# Side-chain swaps in a nanobody designed against a PqqD family protein

Target, a PqqD family protein from Nocardioides (possibly one domain of it): MSWETGVIQRQPGVVEAPFDEVLVVLNEDLDYLGLDEVGQRIWEILDEPRTLDAVVGTLLDEYDVERADCERDVTAFLDALAEHKLVARA

Starting nanobody, numbered sequentially along the chain: QVQLVESGGGLVQAGDSLRLSCAASGRTLLIYSMGWFRQAPGKERERVASIDWIRLTLDYADSVKGRFTISRDNAKRTLYLQMNTLKPEDTAVYYCAATSMSGRTYWGQGTQVTVSS

Here is the predicted structure of the unmutated complex.
Amino acid sequence: MSWETGVIQRQPGVVEAPFDEVLVVLNEDLDYLGLDEVGQRIWEILDEPRTLDAVVGTLLDEYDVERADCERDVTAFLDALAEHKLVARA
Amino acid sequence: QVQLVESGGGLVQAGDSLRLSCAASGRTLLIYSMGWFRQAPGKERERVASIDWIRLTLDYADSVKGRFTISRDNAKRTLYLQMNTLKPEDTAVYYCAATSMSGRTYWGQGTQVTVSS
Repeated sequence: MSWETGVIQRQPGVVEAPFDEVLVVLNEDLDYLGLDEVGQRIWEILDEPRTLDAVVGTLLDEYDVERADCERDVTAFLDALAEHKLVARA
Repeated sequence: QVQLVESGGGLVQAGDSLRLSCAASGRTLLIYSMGWFRQAPGKERERVASIDWIRLTLDYADSVKGRFTISRDNAKRTLYLQMNTLKPEDTAVYYCAATSMSGRTYWGQGTQVTVSS
């Protein structure tokens, strides 16, 4: 899925459940992902709709990573969230 | 770049315990899985234990179940392997591995574990 256009937003009805150092996010069908520290930060950034550039830009300010690596990993992460019906492109 | 550095290997007697550590440093984004692999001389590298954040599962090779325990300290960005009741067949170079959401796997350089009878 291309995330370069539009905004990324959380699907409605997703619930959050802490489990040790992991945050579990589940949709209405109980499909889920576990989020570690960086995943939780991305999820937090998406508490409002964001463009991919905004998400990447925020992470580049907070983490010592190259833009290309960040874009690739964030894109793959968003694909996983969308596959589990946790986010969508609006 | 992600850098993984293993430590804690060494020479021990059968029945002893060892704890391996894997410190992750550098650019670490969106790792969804980490694990321990080992390679004995003349053999292929095999998975020993892994943690999967997506499925929230721990997985162990049959040969180590009940003896080895994988764990992670997220605050220290460190993966551990507690190896109890070591046997000579556990002798190998042990590698830490991490897999990013994009499918890229990062490997440490390995730490030698030698178990003498």

All structures and binding outcomes here were computed, and none was checked by experiment.

## CDR1, CDR2 and the target's helices and strands

The first design combined L30->F in CDR1 with L56->T in CDR2. L30 had rested among target V38, I42, D73 and F77, while L56 lay against target Y32 and G34. The predicted effect was negative. No reliable bound structure emerged, so the cause was uncertain: phenylalanine may have crowded the helices, or threonine may have offered the strand too little nonpolar surface.

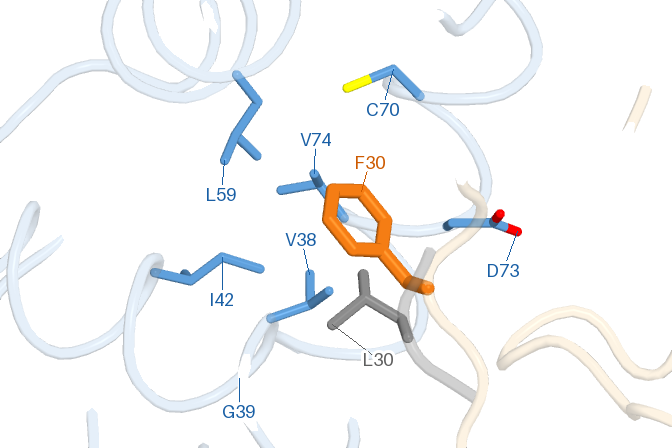
L30->F near target V38, I42 and D73, with the old side chain gray, the new one orange and target residues blue. Throughout, dashed lines are the polar contacts of just the one model drawn; a bond that most other predictions lack is treated as absent in the text.

L56->G and L58->I came next, removing the side chain beside target Y32 and G34 and altering one with no consistent target contact. This design was predicted to bind worse than the start and could not be placed with confidence. Glycine gives up packing and loosens the backbone, a plausible cost, although the swaps were not separated.

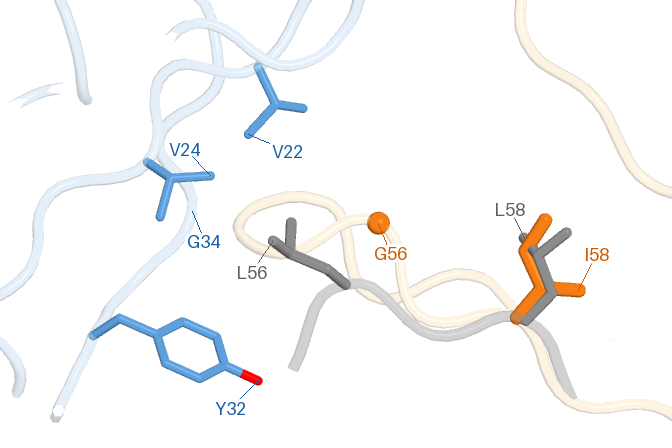
L56->G and L58->I, overlaid on the earlier pose, with target V22, V24, Y32 and G34.

The single swap I54->L changed a CDR2 residue that touched target L33. It produced a large predicted gain and became the running best. L54 kept that contact and added a backbone-to-backbone hydrogen bond with target G34. Moving the side-chain branch one carbon outward probably let the loop settle closer to the strand.

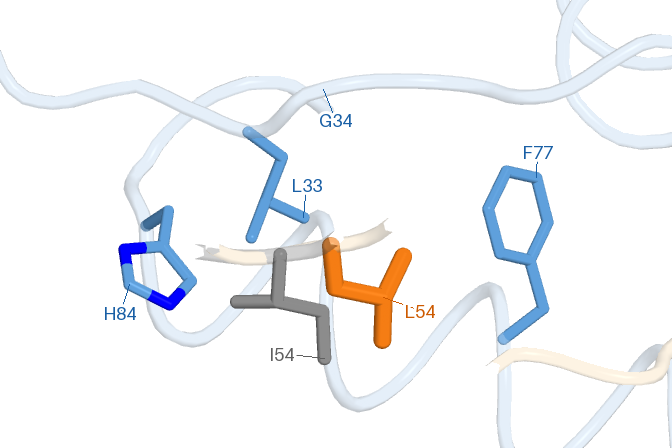
I54->L with target L33, G34, F77 and H84.

R55->N was then paired with S102->Q in CDR3. R55 had only grazed target Y32 and H84, whereas S102 sat against target R72 and hydrogen-bonded to target D73 through both backbone and side chain. The pair was expected to hurt badly, and its binding mode was unresolved. Glutamine may have been too long for a position so close to the helix, though losing the arginine could also have mattered.

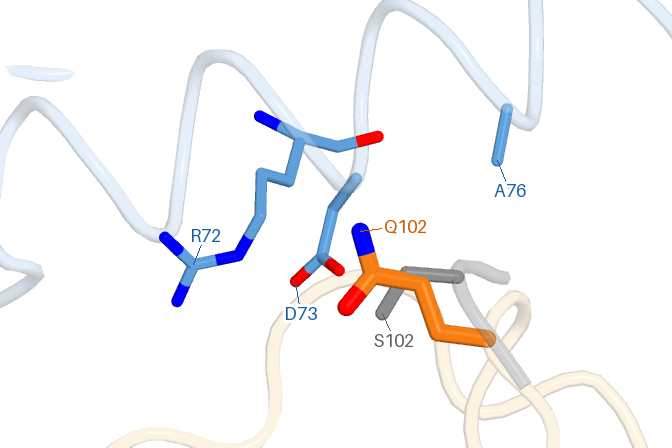
S102->Q with target R72, D73 and A76.

Another design carried L54->F and L56->V. L54 held the contacts with target L33 and G34, and L56 now lay against target V22 and Y32. A large predicted loss followed, with no dependable model of the complex. A larger ring at 54 or a shorter, β-branched residue at 56 might each have disturbed the fit along the strand.

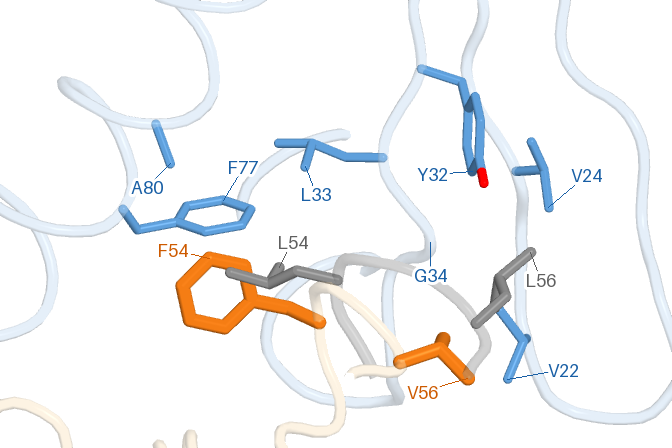
L54->F and L56->V with target V22, Y32, L33, G34 and F77.

## The CDR1 leucines and their nonpolar partners

G26->R and L30->E introduced opposite charges into CDR1. G26 had no regular partner, while L30 nestled among target V38, I42, D73 and V74. The design was predicted to bind far worse, and its position on the target was uncertain. Glutamate was the likelier culprit, since it would bring a negative charge into a mostly nonpolar site beside an aspartate.

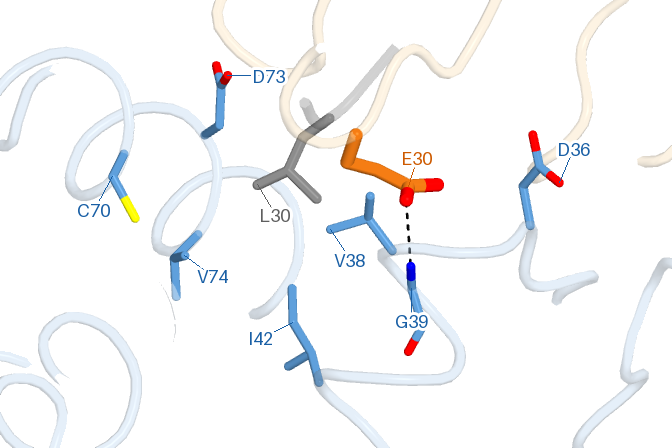
L30->E with target V38, I42, D73 and V74.

In the next design, L29->V shortened a side chain touching target V38, Y63 and V65, and L56->R replaced the leucine beside target V22 and Y32. The predicted effect was strongly negative. No trustworthy structure was obtained, but both swaps could have weakened nonpolar packing, one through lost reach and the other through added charge.

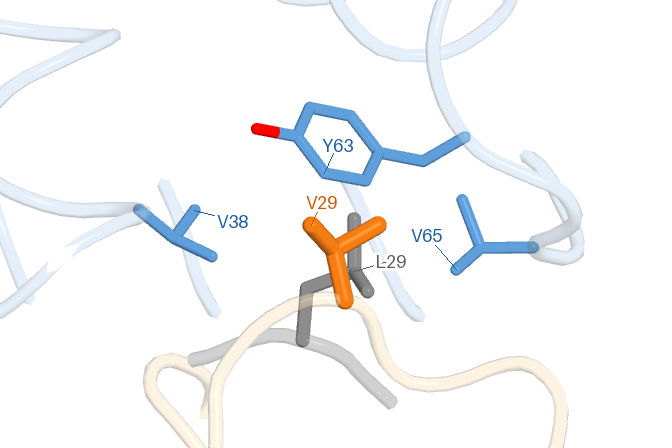
L29->V, overlaid on the earlier pose, with target V38, Y63 and V65.

L29->V was also tried with M101->F, which replaced a CDR3 methionine lying along target D73, A76 and F77. This combination brought a large predicted loss. V29 left the patch formed by target V38, Y63 and V65 and merely brushed target D73, while binder T28 picked up target Y63. F101 retained target A76 and F77 but not D73. Valine may have been too short here, consistent with the preceding design, although the rigid ring at 101 could have shared the blame.

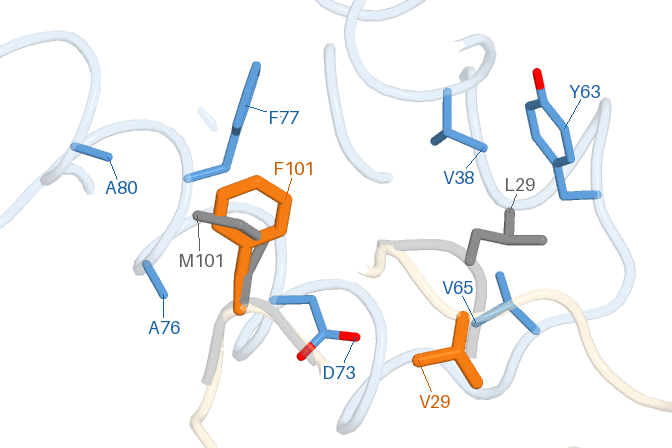
L29->V and M101->F with target V38, Y63, V65, D73, A76 and F77.

## CDR2 along the target's strand

W53->D and L54->F were made together. W53 had leaned on target D36, and L54 touched target L33 and hydrogen-bonded to G34. These swaps were expected to hurt. F54 preserved both interactions and also reached target F77 and A80, but D53 only skimmed target V22 and G34. Replacing the contact at target D36 with a nearby negative charge may have outweighed the extra packing, or the phenylalanine may itself have fitted poorly.

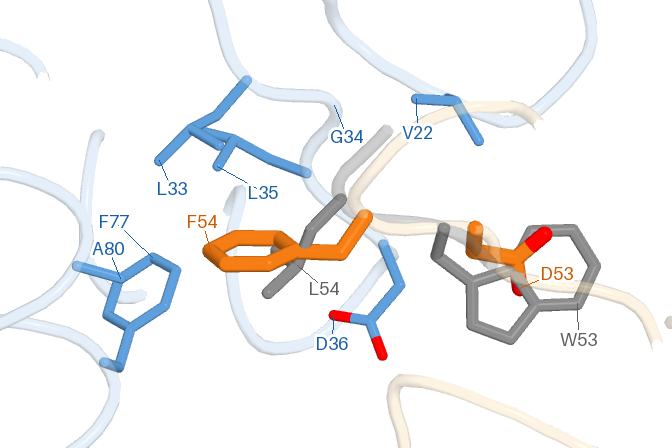
W53->D and L54->F with target V22, L33, G34, D36, F77 and A80.

R55->T, on its own, changed the arginine that lightly touched target Y32 and H84. The result was a predicted loss. T55 kept only a faint contact with target Y32. Such marginal contacts explained little, but a need for a long side chain reaching target H84 would fit both this design and the earlier one containing asparagine.

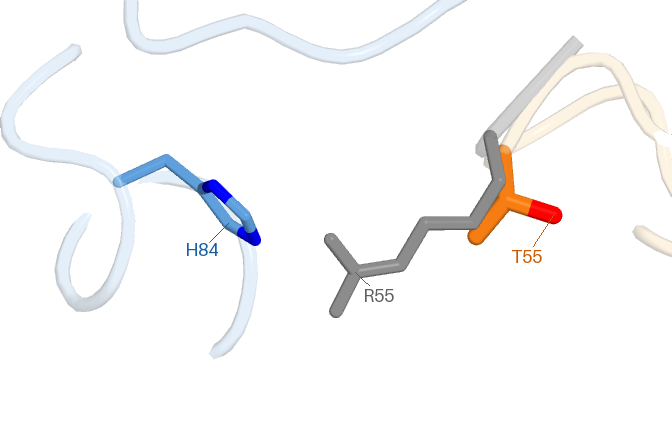
R55->T with target H84.

## CDR3 at the D73 helix, and accompanying swaps

The binder next received Y32->H in CDR1 and S100->T in CDR3. Its Y32 had no persistent target contact, and S100 only just reached target D73. The predicted effect was positive, and both swaps entered the running best.

H32 still had no steady partner, but T100 hydrogen-bonded to target D73. CDR1 also rearranged: T28 met target Y63 and V65 and formed a backbone hydrogen bond with target D64, while R27 lost target V65 and L29 lost target V38 and V65. Threonine may have held its hydroxyl in a better orientation, but the CDR1 shift could equally have contributed, so neither swap could be credited alone.

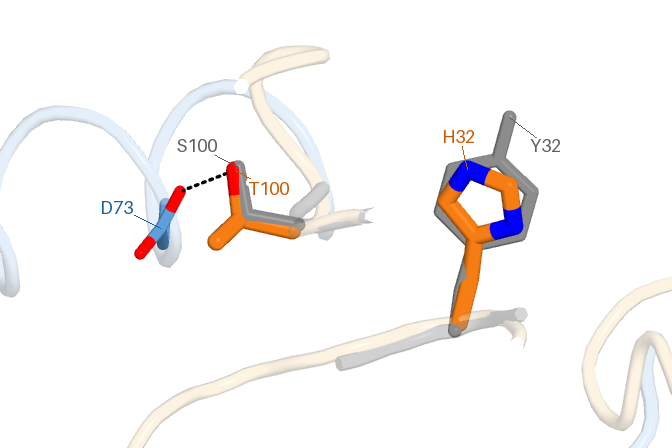
S100->T and Y32->H with target D73.

L56->F was combined with Y106->L. L56 had touched target Y32 and G34, and Y106 had made a glancing contact with target D69. This design was predicted to bind much worse. F56 spread across target F19, V22, V24, Y32 and G34, while L106 lost touch with the target. Elsewhere, L30 gained target I42 and M101 gained target A76, but T28 lost target V65 and L54 lost target F77. The broader contact did not explain the outcome; the ring may have displaced CDR2, or Y106 may have been supporting CDR3.

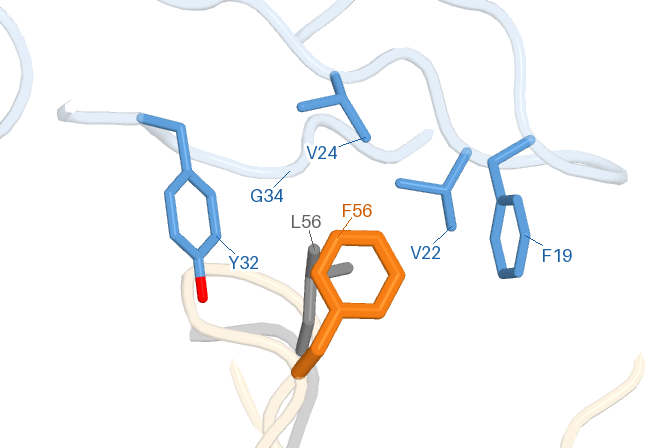
L56->F with target F19, V22, V24, Y32 and G34.

W53->V and T105->P replaced the tryptophan against target D36 and a CDR3 threonine with no stable target contact. Together they were expected to help, and this design became the running best. V53 still touched target D36, and P105 stayed clear of the target. R55 gained hydrogen bonds to target H84 and, through backbone, to target Y32; L30 regained target F77, while L56 lost target Y32. A smaller, uncharged residue at 53 may have let CDR2 seat better, and proline may have stiffened CDR3, but neither was tested alone.

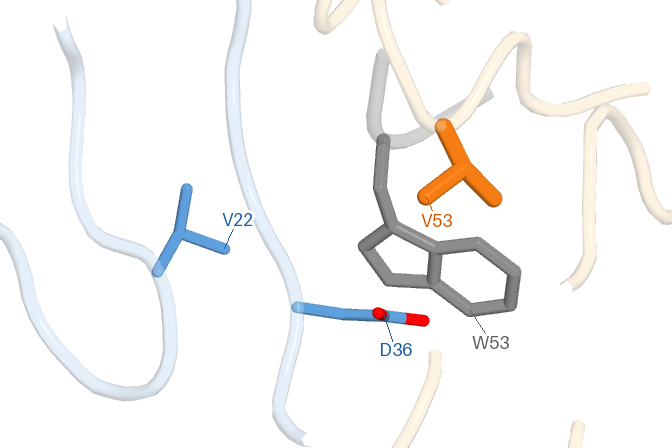
W53->V with target V22 and D36.

V53->P was then joined with S102->Y. V53 bordered target D36, while S102 pressed against target R72 and D73 and hydrogen-bonded to the latter. The predicted loss was large, and no convincing binding mode was found. Tyrosine probably needed more room than the helix allowed, and proline could have distorted the CDR2 backbone.

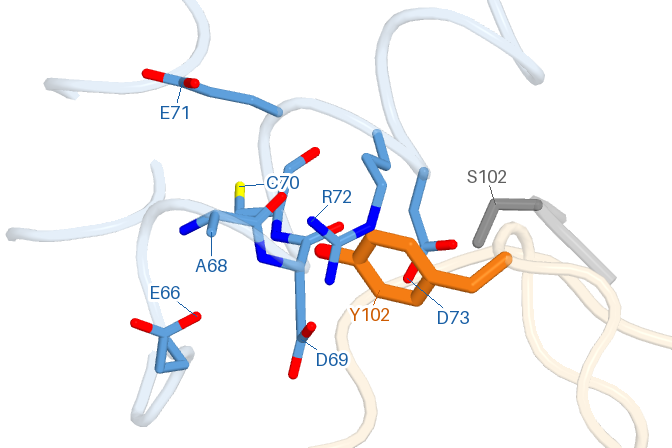
S102->Y, overlaid on the earlier pose, with target D69, R72 and D73.

S102->A removed just the hydroxyl from the serine lodged against target R72 and D73. Predicted binding was essentially unchanged, and the running best kept serine. A102 retained both contacts and the backbone hydrogen bond to target D73, but lacked the side-chain one. Binder R104 lost its contact with target D69 and its salt bridge to target D73, along with an unfavorable approach to target R72. Small size therefore seemed to matter more at 102 than the hydroxyl.

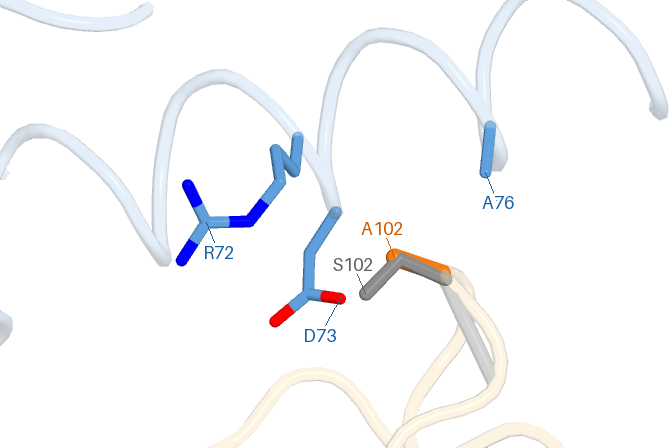
S102->A with target R72, D73 and A76.

A further design combined L54->F with S102->I. L54 hydrogen-bonded to target G34 and touched target F77, while S102 held its place at target R72 and D73. The pair was expected to hurt severely, and the complex could not be modelled reliably. Isoleucine may have crowded the helix, as suspected for glutamine and tyrosine. F54 had also appeared only in designs with predicted losses, always with a second swap.

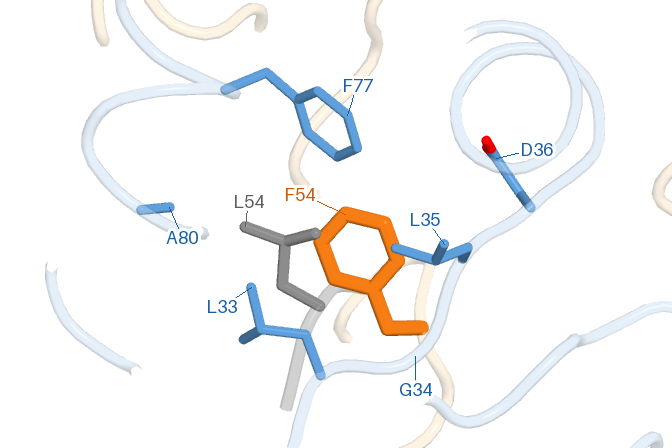
L54->F, overlaid on the earlier pose, with target L33, G34, F77 and A80.

## The assembled interface

The best design overall carried Y32->H, W53->V, I54->L, S100->T and T105->P. It was predicted to bind far better than the start, with a confidently modelled interface.

Its sequence was: QVQLVESGGGLVQAGDSLRLSCAASGRTLLIHSMGWFRQAPGKERERVASIDVLRLTLDYADSVKGRFTISRDNAKRTLYLQMNTLKPEDTAVYYCAATTMSGRPYWGQGTQVTVSS

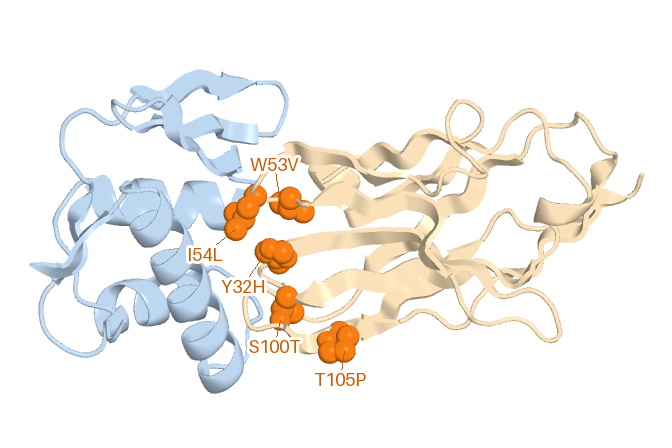
The whole final complex, with the target pale blue, the binder pale orange and side chains that differ from the start as orange spheres.

The predictions favored moderately sized nonpolar side chains against the target's helices and strands. Binder L30 occupied the site formed by target V38, I42, V74 and F77, with M101 also against F77. In CDR2, V53 met target D36, and L56 covered target V22 and G34. Leucine at 54, hydrogen-bonded through its backbone to target G34, was the clearest single-swap gain. Position 55 favored arginine, which could reach target H84.

Around this core, the models favored polar partners for the target's acidic residues. Small side chains, T100 and S102, hydrogen-bonded to target D73, although alanine served about as well at 102. Salt bridges joined binder R27 to target D64, binder R104 to target D69 and D73, and binder framework R72 to target D36. Binder T28 added a backbone hydrogen bond to target D64.

The predictions argued against shortening R55 and, less firmly because the swaps came in pairs, against bulk at 102, acids at 30 or 53, phenylalanine at 30 or 54, valine at 29, and any tested replacement for L56. They favored a close fit of the loops to the target over simply touching more of it.